# Editing a nanobody against a DUF6504 domain-containing protein

The target was a bacterial DUF6504 domain-containing protein: MITEIDEPIKVGAVFGADCIGGKKIKPVWFAWKGRQYRIKEVTYTWTNKEGRAVIYYFSVTDSQNLYEIAYNTETMVWRLMAVEVEG

The starting nanobody, numbered sequentially along its chain, was: EVQLVESGGGLVQAGGSLRLFCAASGFSVRRPPMAWLRQAPGKRREWVAMIFPLGLKFYADSVKDRFTISRDNAKNTVSLQMNSLKPEDTAIYFCAAAEENGEIDEDNFDHWGQGTQVTVSS

Structure prediction before any mutation:
């Protein structure tokens, strides 16, 4: 079941590390509605521009669910875009 | 064996609409990013639209607000609704899928269809 969310979240990330697709940012956890989600894998990445803002999109999993998160490099805000519960 | 088969192409007058379909076999369209790309005569192939695994959609600036990508998991298809067509939209349109993990760009798709011709007359 896929649920659209589109809410700001807190994200723990490592900068300067290689990630899939050569990005310099690797998200490793996020917090949403009082719960922390550990990211086990980043599966797909995409870069898009909205006006002058470059936005990084990440498809990630915690081995149980899929999540799509976005990072706006202009505002430095992370958003949880969507979630799918496996199963 | 993985196959992507496009359909719905044809000749249409400027200002008209077409809907392209991409039928997948040998894998599910549910998980991988799926895309439409196009190649006009004498030009490099360019991406047109992409749908991310959980439904985020992205469009090239030249087609934004005129084209809509959709995914139907039950029919295992991806479609491209093309409205307000212009002669410059004339091209062979390809469906593609990115099954391997990685950065998504126009050179990074693992599976491709044979293409369907769209011709827009003035």
């Amino acid at each position: 079941m896929i649920t659209e969310i589109d809410e700001p979240i807190k994200v723990g990330a490592v900068f300067g590390a290689d990630c899939i697709g050569g990005k310099k940012i690797k998200p490793v956890w996020f917090a949403w509605k009082g719960r922390q989600y550990r990211i086990k894998e980043v599966t797909y990445t995409w870069t898009n521009k909205e006006g002058r803002a470059v936005i990084y999109y990440f498809s990630v999993t915690d081995s149980q669910n899929l999540y799509e998160i976005a990072y706006n490099t202009e505002t430095m805000v992370w958003r949880l875009m969507a979630v799918e519960v496996e199963g | 064996e993985v196959q992507l088969v496009e359909s719905g192409g044809g000749l249409v007058q400027a200002g008209g609409s077409l809907r392209l379909f991409c039928a997948a076999s040998g894998f599910s369209v549910r998980r991988p990013p799926m895309a439409w790309l196009r190649q006009a005569p004498g030009k490099r192939r360019e991406w047109v639209a992409m749908i991310f695994p959980l439904g985020l959609k992205f469009y090239a600036d030249s087609v934004k607000d005129r084209f809509t990508i959709s995914r139907d998991n039950a029919k295992n298809t991806v479609s491209l609704q093309m409205n307000s067509l212009k002669p410059e939209d004339t091209a062979i349109y390809f469906c593609a899928a990115a099954e391997e993990n990685g950065e998504i760009d126009e050179d990074n798709f693992d599976h491709w269809g044979q293409g369907t011709q769209v011709t827009v007359s003035s």

All structures and binding changes here were computed rather than measured, and reflect how a structure predictor judged each variant's interface.

## L56V+E100F

The binder's L56, in CDR2, rested against target Y57, E68 and M81, while E100, in CDR3, grazed target Y44. Editing both was predicted to weaken binding sharply. The variant could not be placed reliably on the target, so there were no contacts to explain the loss or assign it to either edit.

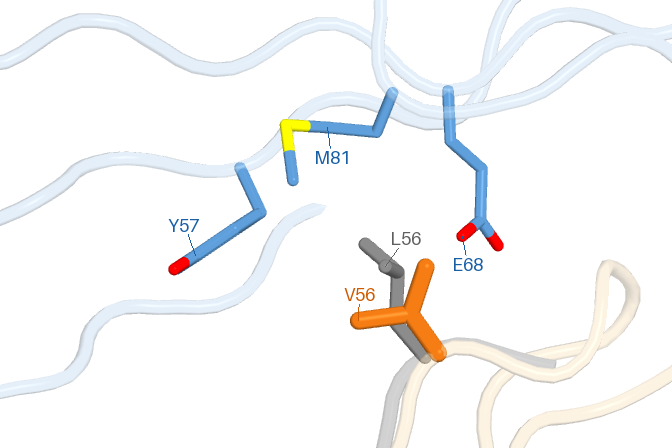
L56V beside target Y57, E68 and M81, with the old side chain gray, the new one orange and target residues blue. Dashes in these pictures mark polar contacts in a single prediction; only those that persist from model to model count as bonds in the text.

## F52H+N101I

In CDR2, F52 touched target Y44, W46, Y57, S59 and E68. In CDR3, N101 lay against target T43 and hydrogen-bonded to E41. The variant underperformed the starting design in silico.

H52 kept the W46 contact and hydrogen-bonded to E68, but binder L54 lost its backbone bond to that glutamate. I101 still met T43 but could not bond to E41. Either lost bond may have mattered.

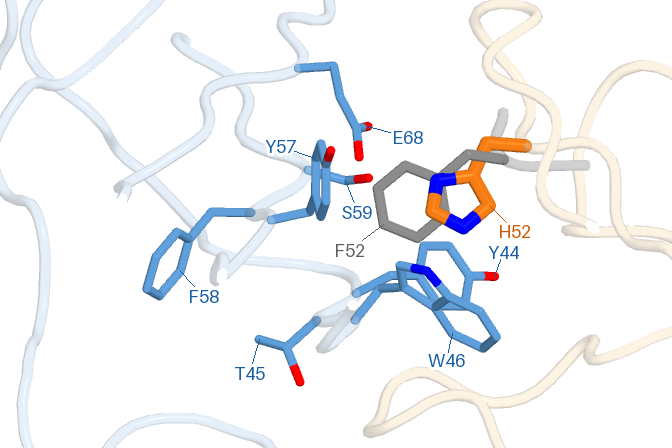
F52H among target Y44, W46, Y57, S59 and E68.

## F52A

This edit removed the binder's aromatic ring from its seat among target Y44, W46, Y57, S59 and E68. It was predicted to strengthen binding, and the variant became the incumbent.

A52 touched only target W46, and binder W47 lost its contact with that residue. The thinner contacts did not explain the gain, though the phenylalanine may have crowded the site.

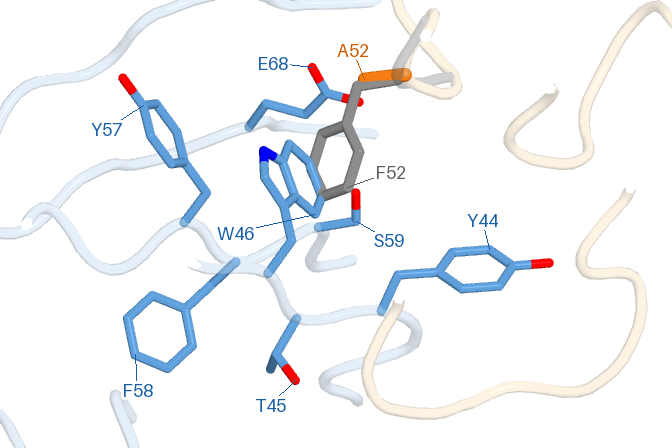
F52A among target Y44, W46, Y57, S59 and E68.

## E100R+N101Q

Binder E100 brushed target Y44, and its neighbor N101 contacted target T43 and hydrogen-bonded to E41. The pair of edits outperformed the incumbent in silico and was carried forward with F52A.

R100 and Q101 made the same contacts as their predecessors, while binder R31 lost a salt bridge to target E86. Nothing there accounted for the improvement. A more positive loop may have suited the nearby acidic E41, but neither edit was tested alone.

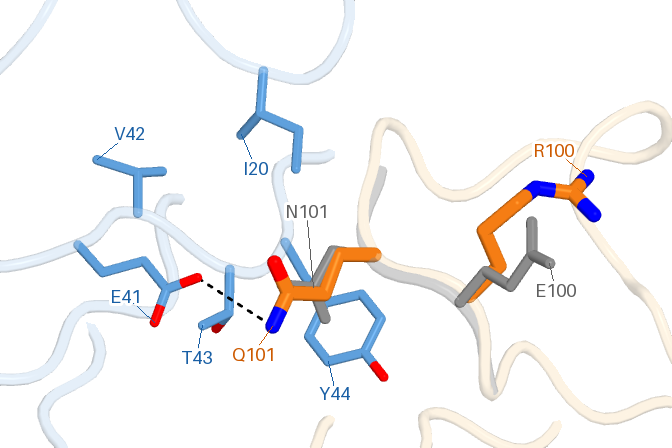
E100R+N101Q near target E41, T43 and Y44.

## I104Q

In CDR3, I104 nestled against target Y44 and W46, and its backbone hydrogen-bonded to that of T45. Glutamine here was predicted to impair binding severely.

Q104 retained none of this and only skimmed target T47. Binder A98 and E99 lost their backbone bonds to Y44, and Q101 left target T43. The isoleucine probably served as a hydrophobic anchor, holding the loop along the target's strand.

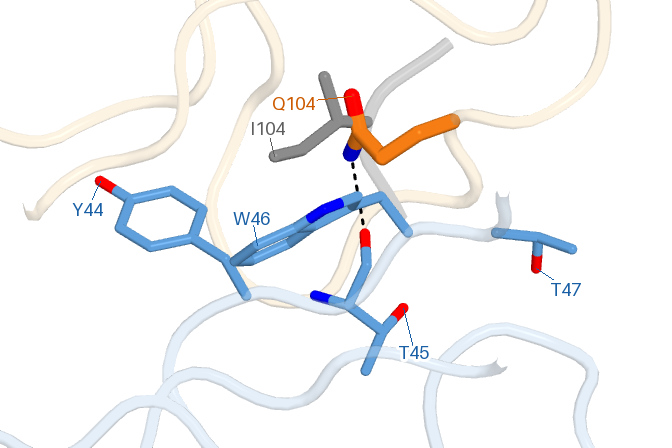
I104Q beside target Y44, T45, W46 and T47.

## L56Y

Tyrosine replaced the binder leucine that sat against target Y57, E68 and M81. The variant underperformed by a wide margin in silico.

Y56 kept only M81, and a new contact between binder P53 and target W46 did not compensate. The large, rigid ring was probably a poor fit for the space leucine had occupied.

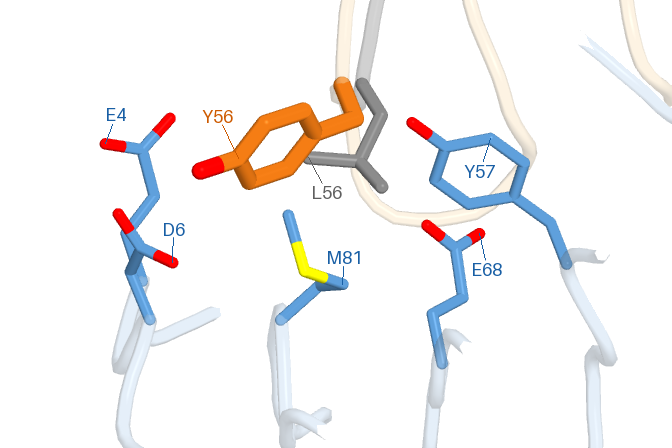
L56Y near target Y57, E68 and M81.

## P32A+L54Q+R100N

Binder L54, in CDR2, was surrounded by target I2, L66, Y67, E68, A82, V83 and E84, with a backbone bond to E68. Binder P32 and R100 only grazed target Y44. Together, the edits were predicted to weaken binding.

Q54 held on to L66 and E68 and hydrogen-bonded to E84, but gave up the rest of the pocket. A32 had no stable contact, and N100 remained peripheral. Lost hydrophobic packing at 54 was a plausible cause, though it was not isolated.

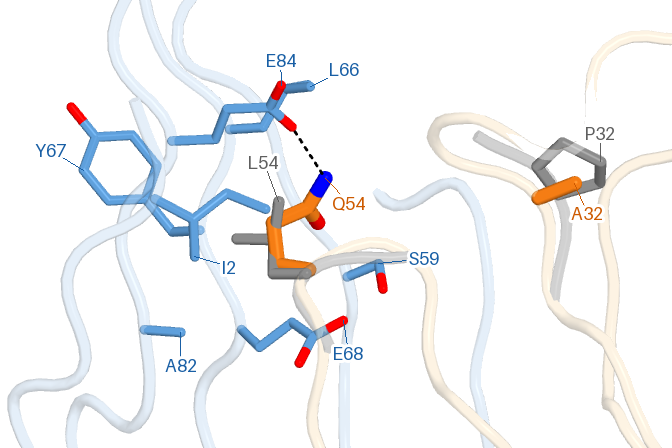
P32A+L54Q with target I2, L66, Y67, E68, A82 and E84.

## Q101R

The incumbent's Q101 hydrogen-bonded to target E41 and leaned on T43. Arginine left predicted binding essentially unchanged and was not kept.

R101 formed a salt bridge with E41 and preserved the T43 contact. The attraction may have been offset by the cost of ordering a long side chain and drawing both charges out of water.

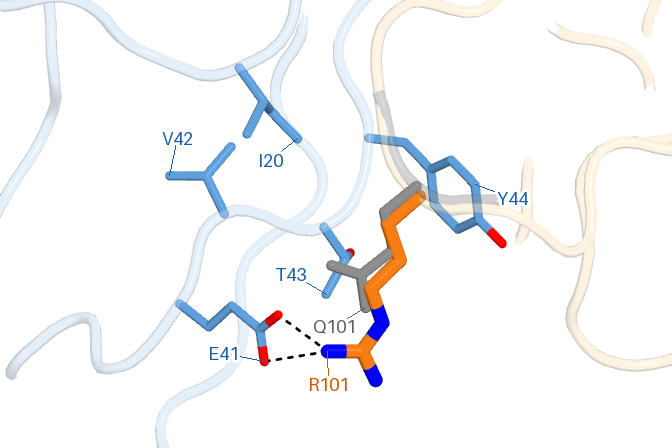
Q101R beside target E41, T43 and Y44.

## L56T+F58T+F109L

In CDR2, L56 contacted target Y57, E68 and M81, and F58 lay across target W46, N48 and Y57. F109, in CDR3, had no lasting target contact. This combination was predicted to improve binding, and all three edits joined the incumbent.

T56 touched target W46, Y57 and M81 and bonded to E68 through both backbone and side chain. T58 kept N48 and Y57, while L109 stayed off the interface. Further along, binder Y59 gained a backbone bond to target N48, binder D61 a hydrogen bond to the backbone of target G51, and binder K64 a salt bridge to target E50. Binder R31's contact with target L66 and binder A98's bond to target Y44 were lost.

The smaller threonines may have let this stretch settle closer to the target, although no single edit could be credited.

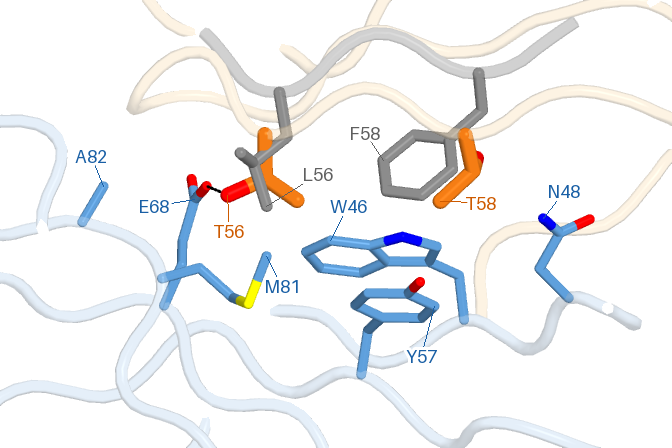
L56T+F58T against target W46, N48, Y57, E68 and M81.

## P53R

The binder's P53 rested on target Y44. With arginine there, the variant performed on par with the incumbent in silico and was set aside. R53 exchanged the Y44 contact for a backbone bond to target E68, apparently an even trade.

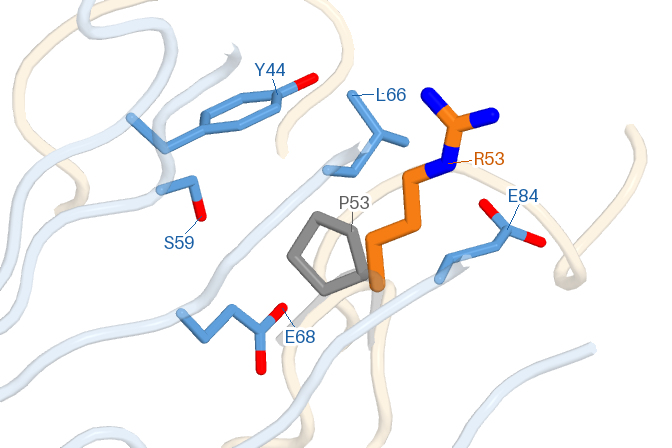
P53R near target Y44, L66, E68 and E84.

## E106I

E106, in CDR3, made no consistent contact with the target. Predicted binding held steady with isoleucine, and the incumbent stayed. I106 found no partner either, which probably explained why removing the charge mattered so little.

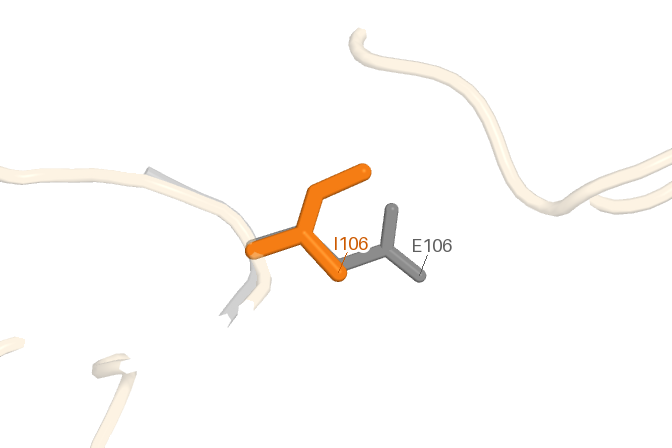
E106I, with no target residue close enough to draw.

## A52V

Valine added two methyl groups to binder A52, which touched target W46. The edit was predicted to weaken binding greatly.

V52 still met W46, but binder L54 and T56 lost their backbone bonds to target E68, and T56 also left target Y57. Polar contacts regained elsewhere did not make up for this. The branched side chain probably pushed CDR2 out of position.

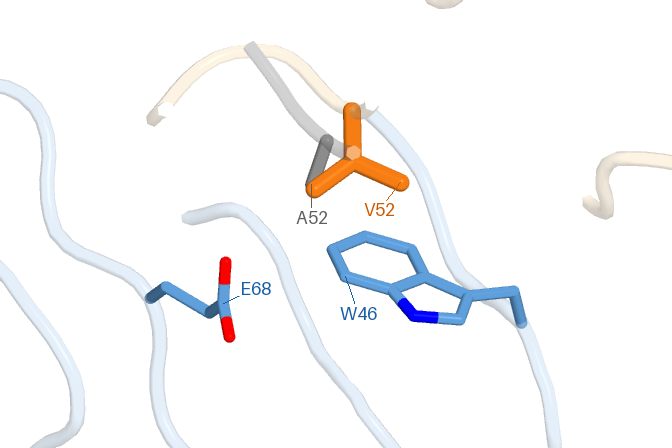
A52V beside target W46 and E68.

## Q101R on the threonine-bearing incumbent

By now, binder Q101 touched target T43 but no longer bonded to E41. Arginine made no appreciable difference to predicted binding and was not adopted. R101 again bridged to E41 while keeping T43, suggesting that this charge pair added little in either background.

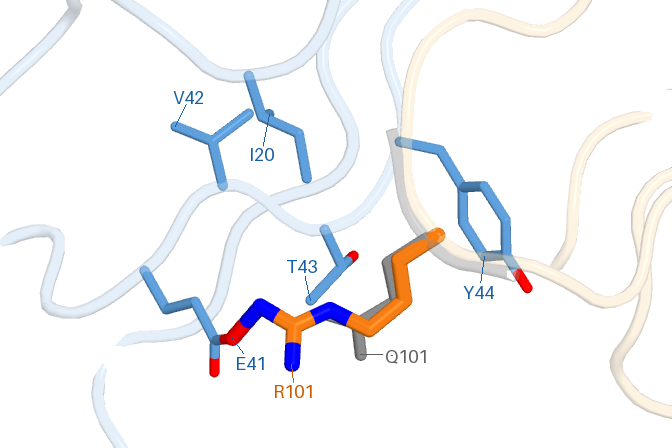
Q101R in the later background, near target E41, T43 and Y44.

## T56I+T58L

Binder T56 hydrogen-bonded to target E68 and touched W46, Y57 and M81, while binder T58 met target N48 and Y57. Making both hydrophobic was predicted to impair binding heavily.

I56 and L58 still lay against the target, but position 56 no longer bonded to E68. The polar links from binder Y59, D61 and K64 also vanished. Those links had arrived with the threonines and left with them, supporting the idea that a small polar pair allowed the closer fit.

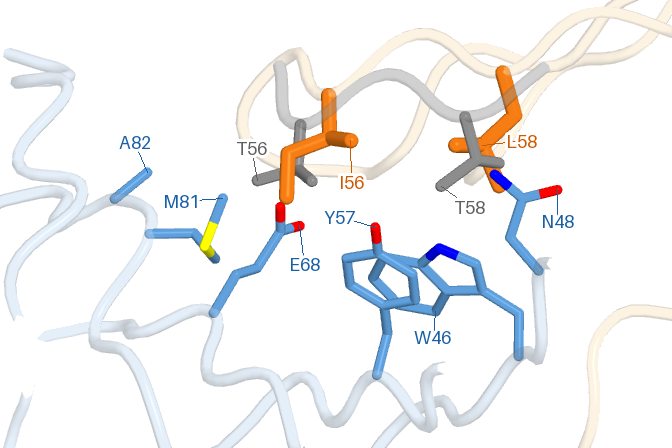
T56I+T58L against target W46, N48, Y57, E68 and M81.

## P33I+L54K+T58W

In the binder, P33 of CDR1 sat on target Y44, L54 filled the pocket around target L66 and V83, and T58 touched target N48 and Y57. The variant drastically underperformed in silico.

The nanobody adopted a different pose, in which none of the new residues held a stable contact. A lysine charge in the largely hydrophobic pocket or tryptophan's bulk could have dislodged it, and the proline edit may also have contributed.

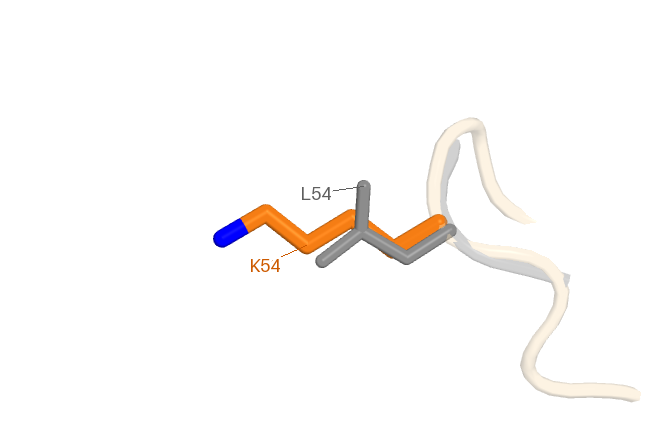
L54K, with the old binder overlaid on the new pose and no target residue close enough to draw.

## G55A+Y59S

In CDR2, G55 lightly touched target E68, and Y59 made a backbone bond to target N48. Predicted binding was much weaker after these edits.

A55 reached target E4 and made a backbone bond to E68. However, S59 only brushed N48, and binder D61 and K64 lost their links to target G51 and E50. Either restricting the flexible glycine or removing the tyrosine ring might have shifted this stretch.

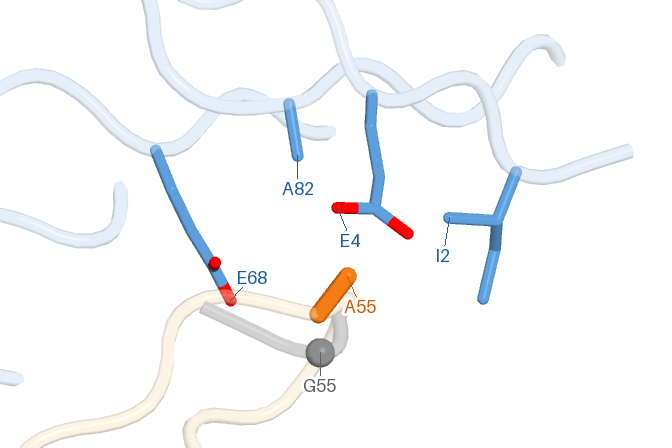
G55A near target I2, E4, E68 and A82.

## G55A+T58Y+A98S

Binder G55 and A98 made glancing contact with target E68 and Y44, respectively, while T58 rested on target N48 and Y57. This set was predicted to impair binding substantially.

A55 again engaged target E4 and E68, and S98 gained a backbone bond to Y44. But Y58 kept only N48, binder T56 left target M81, and binder Y59 and D61 lost their hydrogen bonds. Bulk at 58 was one suspect, and G55A, shared with the previous variant, was another.

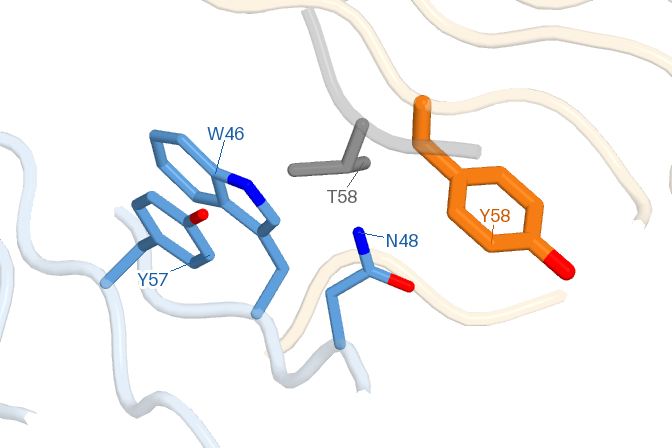
T58Y beside target W46, N48 and Y57.

## R31K

R31, in CDR1, formed a salt bridge with target E84. The lysine variant roughly matched the incumbent in silico and was not retained. K31 scarcely reached E84, so the bridge seemed dispensable, perhaps because binder R30 also paired with that glutamate.

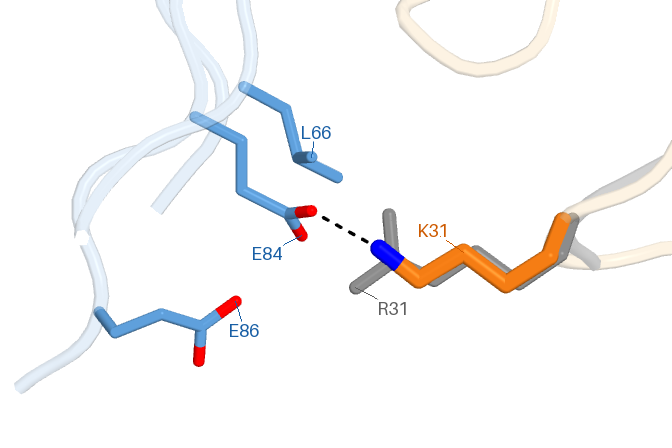
R31K near target L66, E84 and E86.

## F52A+L56T+F58T+E100R+N101Q+F109L

The best design overall carried these six edits. It far outperformed the starting nanobody in silico, and its interface was predicted with confidence.

Its sequence was: EVQLVESGGGLVQAGGSLRLFCAASGFSVRRPPMAWLRQAPGKRREWVAMIAPLGTKTYADSVKDRFTISRDNAKNTVSLQMNSLKPEDTAIYFCAAAERQGEIDEDNLDHWGQGTQVTVSS

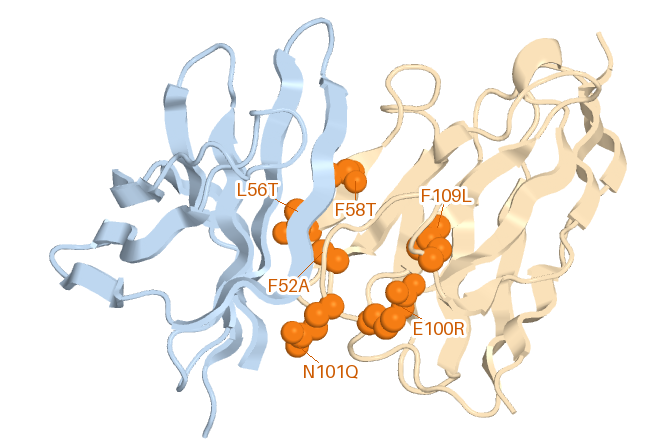
The final complex, with the target pale blue, the binder pale orange and side chains that differ from the start as orange spheres.

## What this target wanted from a binder

The predictions favored two hydrophobic anchors. Binder I104 lay on target Y44 and W46, where CDR3 paired backbone to backbone with target T43 and T45. Binder L54 occupied the pocket lined by target I2, L66, A82 and V83. Variants with polar or charged replacements underperformed, although only position 104 was tested alone.

Around L54, the predictions favored small side chains: alanine at 52, glycine at 55, and threonines at 56 and 58, with Y59 retained. This arrangement supported hydrogen bonds to target E68 and extended the interface to target N48, E50 and G51. Valine at 52 and tyrosine at 56 were the clearest things to avoid, while the case against larger residues at 55 and 58 rested on combined edits.

Binder R100 and Q101 were favored as a pair, but single edits at 31, 53, 101 and 106 barely moved predicted binding. An extra salt bridge to target E41 brought no clear gain. The modelled interface did best when the anchors stayed in place and CDR2 remained compact enough to keep its backbone hydrogen bonds.